# Mutating a nanobody against a bacterial ParE-like toxin

The target was a bacterial ParE-like toxin domain-containing protein.

Target sequence: MISHTTDRFRKALKELPDHIQHQAKVAFELWKKNPYHPSLRFKQIHSSKPIYSVRIGRGYRAIGVQEDEVMIWFWIGSHADYDKLITQI

Starting nanobody, numbered sequentially along the chain: QVQLQESGGGLVQAGGSLRLSCAASGSYIALMIFDWDRQAPGKQRELVATINILRYTKYADSVKGRFTISRDNAKNTVYLQMNSLKPEDTAVYYCNAPSVISLRSDIRYWGQGTQVTVSS

Here is the predicted structure of the unmutated complex.
């Protein structure tokens, strides 16, 4: 499965601490090799729509939408913001 | 494919209030960031308010304390409550949002606009 990031995602990532930016890079490289690696906690977060999340380090998550064979990562944020977001979708 | 349709504009006396609505249809509406922009005749379009998917908001200085942006994801609708209106608020108001899945930041959906006219 091919992975892309949106400009919205990249802008949000740049505003995070450097160590989180590094952890995101590591997580996405691992996802490309094995998206089902246990440390990623890769899972669908909507009951019917192809919206997925992965874990970025201890306190962050990223969210993507799958279109055909492409994952498009459009959001990254703290676990607290993620918890709030999943009640809104 | 996202379509945006504004409504609620009209003529109002200074000091009055209006509520604009933006009805959205299409894919992934709940994941979108929505902006309200306005453009007065002969002037550049300006950002008025923005609301993200967590409902965090930002406002232009000229409208802070008077305007409130909100969203109802169950109805796929974004609102702009405009209070204490001034003649300077006279403009066409546009609802707009970037595509969630576009890799380019310059791909945005725009409504056709709704006229707000504030008389003294």
């Amino acid at each position: 499965m091919i992975s892309h990031t949106t400009d919205r995602f990249r802008k949000a990532l740049k505003e995070l601490p450097d160590h989180i930016q590094h952890q995101a890079k590591v997580a996405f490289e691992l996802w490309k090799k094995n998206p089902y690696h246990p440390s990623l906690r890769f899972k669908q977060i909507h009951s019917s729509k192809p919206i997925y999340s992965v874990r970025i380090g201890r306190g962050y998550r990223a969210i993507g939408v799958q279109e055909d064979e492409v994952m498009i990562w459009f959001w990254i944020g703290s676990h607290a913001d993620y918890d709030k977001l999943i009640t809104q979708i | 494919q996202v379509q945006l349709q504004e409504s609620g504009g009209g003529l109002v006396q200074a000091g009055g209030s209006l509520r604009l609505s933006c009805a959205a249809s299409g894919s992934y509406i709940a994941l979108m960031i929505f902006d309200w922009d306005r453009q007065a005749p002969g002037k550049q379009r300006e950002l008025v308010a923005t609301i993200n998917i967590l409902r965090y908001t930002k406002y232009a200085d000229s409208v802070k304390g008077r305007f409130t942006i909100s969203r109802d994801n169950a109805k796929n609708t974004v609102y702009l409550q405009m209070n204490s209106l001034k003649p300077e608020d006279t403009a066409v108001y546009y609802c707009n949002a970037p595509s969630v899945i576009s890799l380019r930041s310059d791909i945005r959906y725009w409504g056709q606009g709704t006229q707000v006219t504030v008389s003294s």

All structures and binding changes described here were predicted by a computational model, and none was measured.

## Y28L and L54W

Our model estimated that Y28L with L54W greatly diminished binding. In the starting nanobody, Y28 of CDR1 lay against target V65 and hydrogen-bonded to target E67. L54 of CDR2 rested on the target's helical residues D81, K84 and L85.

Leucine cannot replace tyrosine's hydrogen bond, and tryptophan may have crowded the helix. The candidate could not be placed reliably on the target, so both explanations were tentative. The starting design remained the baseline.

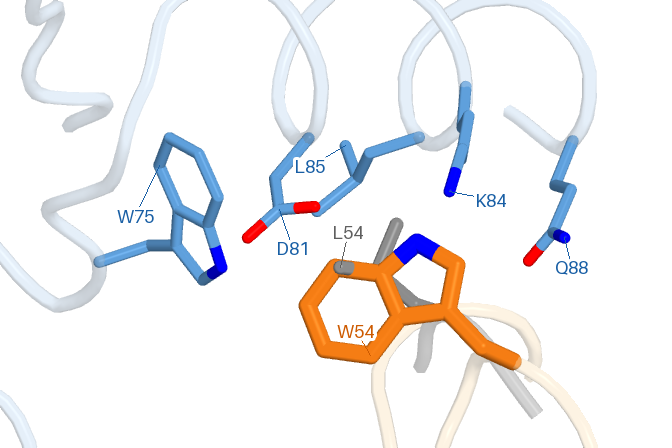
L54W beside target W75, D81, K84, L85 and Q88, with the old side chain gray, the new one orange and target residues blue. Throughout, dashed lines are the polar contacts of just the one model drawn; a bond that most other predictions lack is treated as absent in the text.

## L54Y and R55V

With L54Y and R55V in CDR2, the nanobody was predicted to grip the target less well. Y54 hydrogen-bonded to target W75 but gave up leucine's contacts with target K84, while valine could not keep R55's hydrogen bond to target Q88.

Nearby, binder I53 and Y56 lost their respective contacts with target W75 and D81. The new hydrogen bond apparently did not repay this disturbance, and neither mutation was kept.

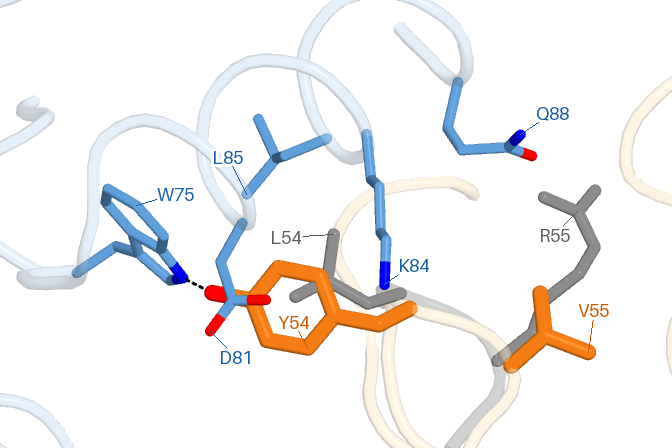
L54Y and R55V near target W75, D81, K84, L85 and Q88.

## L31T, I33D, Y56W and V100Y

The candidate carrying L31T, I33D, Y56W and V100Y fell far below the baseline in predicted binding. Binder L31 and V100 had both touched target F74, I33 had leaned on target R8, and Y56 had hydrogen-bonded to target D81.

These mutations altered polarity or bulk in all three binding loops. No dependable arrangement emerged, so the loss could not be traced to any one of them. The baseline stood.

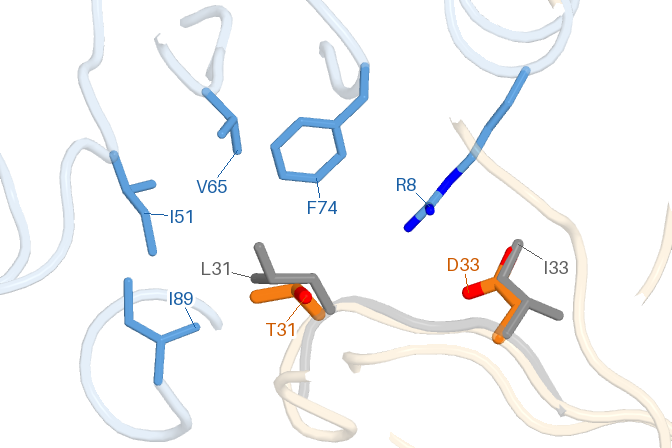
L31T and I33D laid onto the earlier pose, with target R8, I51, V65, F74 and I89.

## P98S

The model estimated that P98S in CDR3 greatly boosted binding. Proline had made no lasting target contact, whereas serine hydrogen-bonded to target R8. A small hydroxyl suits arginine's hydrogen-bond donors, and removing proline's ring may also have let the loop settle differently.

Binder V100 now reached target R8, I101 reached target F74, and Y56 met target K84. Some contacts disappeared, including the hydrogen bonds from binder Y28 to target E67 and from the binder L31 backbone to target R8. This candidate became the baseline.

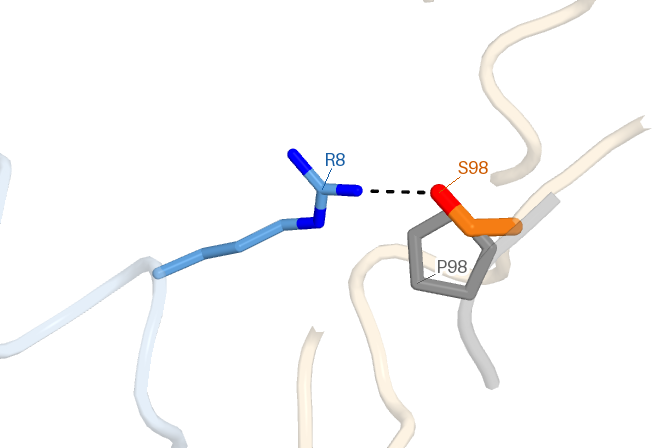
P98S beside target R8.

## R55G

With R55G, the nanobody was expected to hold the target about as well as before. Glycine removed this CDR2 position's hydrogen bond and packing with target Q88. Polar contacts compete with water, which may explain why this one seemed dispensable. The baseline kept R55.

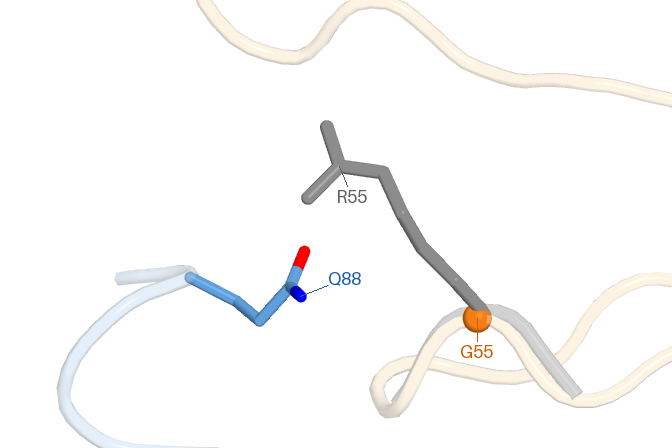
R55G beside target Q88.

## I53L and I101V

The candidate with I53L and I101V underperformed the baseline in modelled binding. Binder residue 53 still touched target L85, and residue 101 still touched target V65 and F74. At target K84, binder L54 lost its backbone hydrogen bond, while Y56 traded packing for a hydrogen bond.

Shifting a branch or removing a methyl group may loosen a fit even when the partners stay the same. Both mutations were dropped.

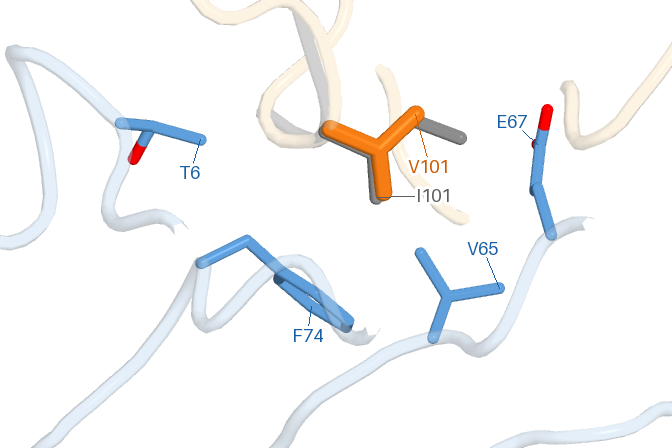
I101V among target T6, V65, E67 and F74.

## K58N

By the model's estimate, K58N left binding essentially unchanged. Neither lysine nor asparagine at this CDR2 position consistently reached the target, so the lost positive charge probably mattered little. The baseline did not change.

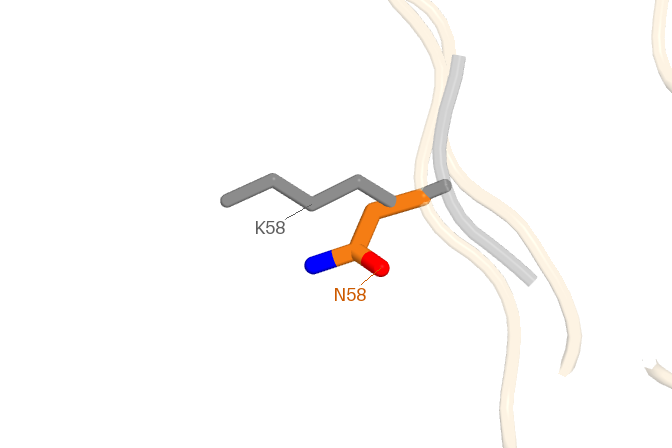
K58N, with no target residue near enough to draw.

## A30F and F34M

With A30F and F34M in CDR1, the predicted grip stayed about the same. A30 had only grazed target Q88 and I89, while the larger phenylalanine lay against target H46, I51 and I89. Binder residue 34 made no stable target contact in either form.

Binder L31 lost its contact with target I89, so the ring may partly have replaced existing packing. The pair was not adopted.

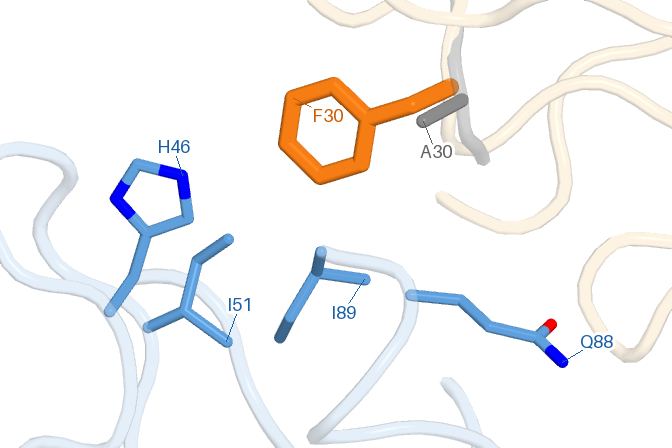
A30F near target H46, I51, Q88 and I89.

## Y28W, S99E, I101V and S102Y

Carrying Y28W, S99E, I101V and S102Y, the nanobody trailed the baseline in computed binding. W28 kept tyrosine's contacts with target K49 and I51 and reached H46 and I89, but left V65. In CDR3, residues 99 and 102 still only brushed the target, and V101 kept isoleucine's partners. E99 formed no salt bridge with target R8 despite its opposite charge.

Binder L31 lost target I89, and framework N73 lost its hydrogen bond to the backbone of target Q88. No single cause could be isolated, and the baseline remained.

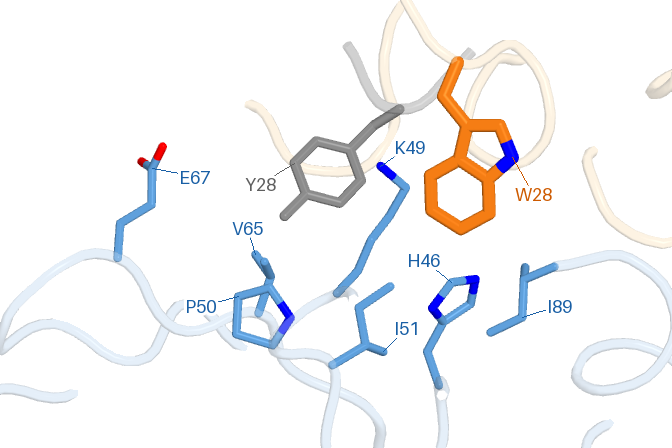
Y28W among target H46, K49, P50, I51, V65, E67 and I89.

## A30E, M32L, S98H and I101V

Our model estimated that A30E, M32L, S98H and I101V together sharply diminished binding. The nanobody sat differently on the target, with E30 touching target T6 and forming a salt bridge to target R8. H98 lost serine's hydrogen bond to that arginine. Binder residue 32 still had no lasting contact, and V101 still met target V65 and F74.

Histidine may have been too large for serine's place, or glutamate may have drawn CDR1 toward target R8. The mutations were discarded.

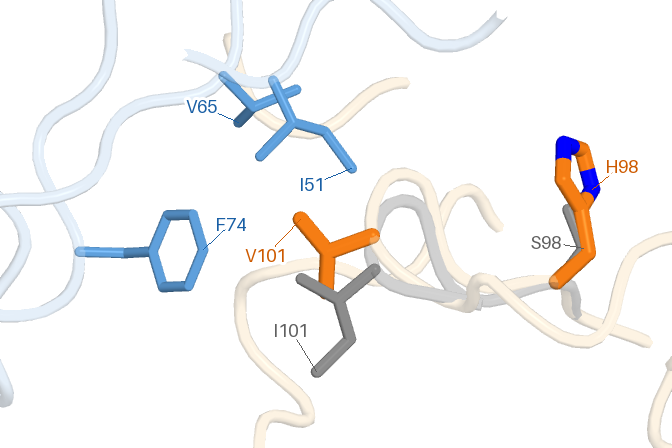
I101V and S98H with target I51, V65 and F74, the old binder laid onto the new pose.

## R55S and R104Y

With R55S and R104Y, the modelled grip was about equal to the baseline's. Serine preserved a hydrogen bond to target Q88, and CDR3 residue 104 only skimmed target D7 in either form.

Hydrogen bonds appeared from the binder L54 backbone to target Q88 and from binder S105 to target D7, while binder L31 lost target I89. Neither arginine seemed essential, and the baseline was retained.

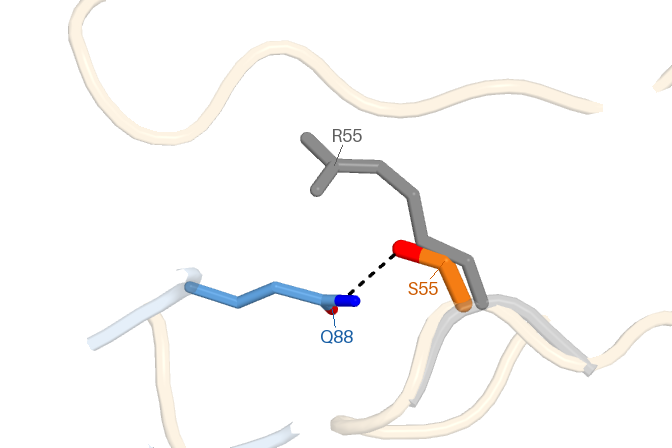
R55S beside target Q88.

## A30F, M32S, R55G and K58N

The candidate carrying A30F, M32S, R55G and K58N outperformed the baseline in predicted binding. F30 again covered target H46, I51 and I89, a largely nonpolar patch suited to an aromatic ring. G55 gave up target Q88, and binder residues 32 and 58 made no steady target contacts.

Apart from M32S, each mutation had appeared in a neutral candidate. The gain could therefore have come from M32S or from the combination, and the contacts did not settle which. All four entered the baseline.

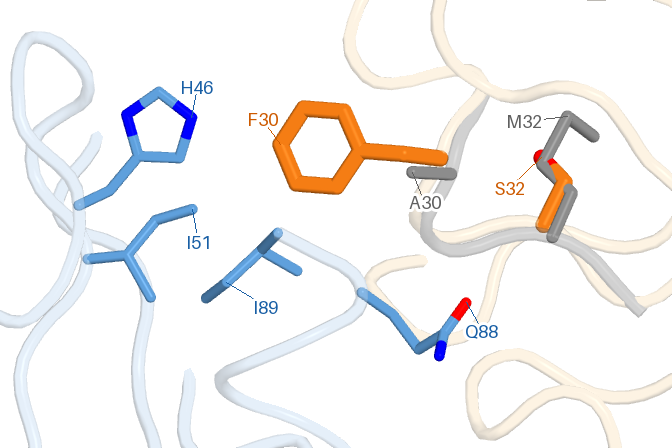
A30F and M32S with target H46, I51, Q88 and I89.

## L54V and V100T

The model estimated that L54V with V100T boosted binding. V54 kept target K84 and L85 and exchanged D81 for W75. Its neighbours gained packing too, I53 against target W75 and Y56 against target D81. In CDR3, T100 stayed against target R8 but left F74.

The shorter valine may have let CDR2 nestle against the helix, while threonine offered valine's shape with more polarity beside an arginine. Their contributions were not separated, and both were carried forward.

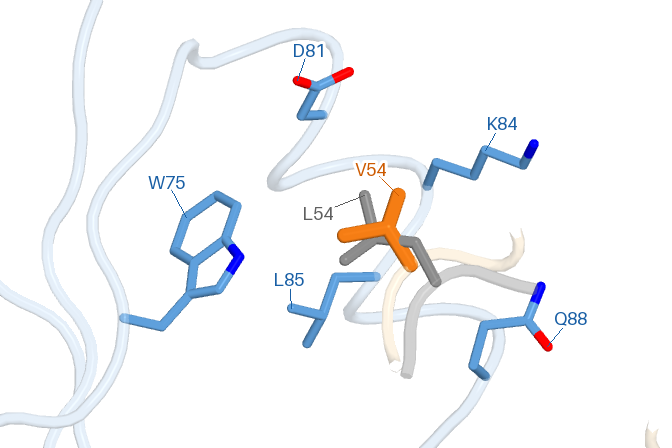
L54V among target W75, D81, K84, L85 and Q88.

## G55R

With G55R, the nanobody was predicted to grip the target worse. Glycine had scarcely reached target K84, whereas arginine regained its hydrogen bond and packing with target Q88, so the contacts did not explain the decline.

The two residues had performed alike in an earlier baseline, suggesting that the preference depended on the intervening mutations. G55 stayed.

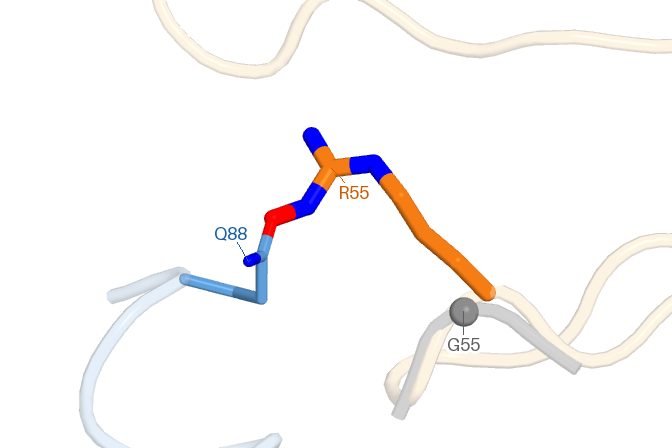
G55R beside target Q88.

## L31S

The L31S candidate fell far short of the baseline in computed binding. This CDR1 leucine had pressed against target F74, which serine hardly reached. Binder Y56 also lost target K84, and L103 lost its backbone-to-backbone hydrogen bond with target D7.

That a lone mutation had such distant effects suggested that leucine's hydrophobic contact helped position the whole nanobody. L31 was retained.

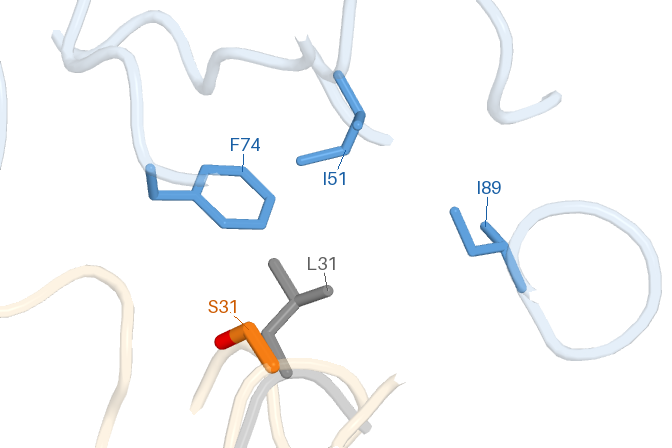
L31S near target I51, F74 and I89.

## L31V and I53E

Our model estimated that L31V with I53E greatly diminished binding. V31 lost contact with target F74, and binder Y28 came away from target K49, I51 and V65. E53 kept isoleucine's contacts with target W75 and L85 and added a hydrogen bond to W75.

Valine was probably too short, echoing serine at that position, and placing a charge against nonpolar residues may have added a penalty. Neither mutation was kept.

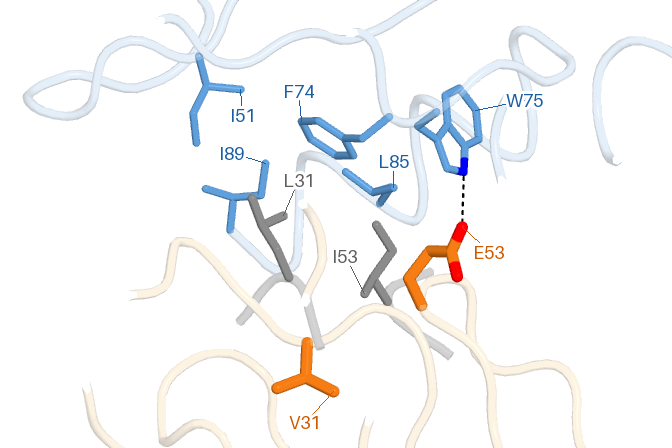
I53E and L31V with target I51, F74, W75, L85 and I89.

## What the target wanted from a binder

The best design carried A30F, M32S, L54V, R55G, K58N, P98S and V100T. It was predicted to bind far better than the start, through a confidently modelled interface.

Final sequence: QVQLQESGGGLVQAGGSLRLSCAASGSYIFLSIFDWDRQAPGKQRELVATINIVGYTNYADSVKGRFTISRDNAKNTVYLQMNSLKPEDTAVYYCNASSTISLRSDIRYWGQGTQVTVSS

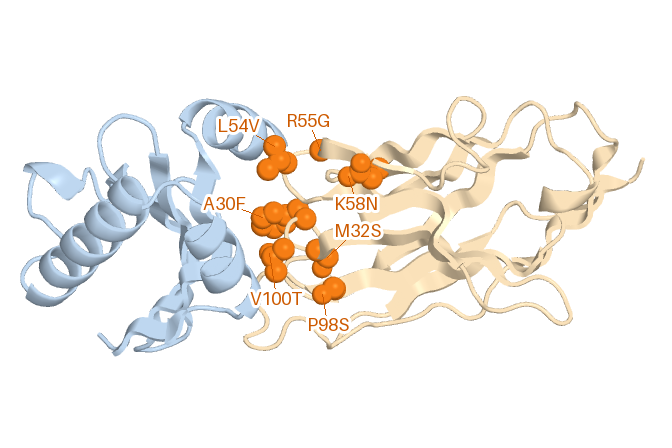
The final complex, with the target pale blue, the binder pale orange and side chains that differ from the start as orange spheres.

The predictions favored hydrophobic side chains on the target's strands, with binder L31 on target F74, I101 on target V65 and F74, and aromatic Y28 and F30 around target I51. In CDR2, they favored compact, nonpolar I53 and V54 against target W75 and L85, with Y56 hydrogen-bonding to target D81. Beside target R8, small, polar S98 gave the clearest single gain, and binder I33, T100 and S105 supplied packing.

The predictions argued most directly against shortening binder L31 and, in the final background, restoring R55. Candidates with aromatics at binder position 54, glutamate at 53, histidine at 98, valine at 101 or a replacement for Y28 also fared poorly, though always alongside other mutations. Overall, the predictions favored preserving close packing over simply adding hydrogen bonds or salt bridges.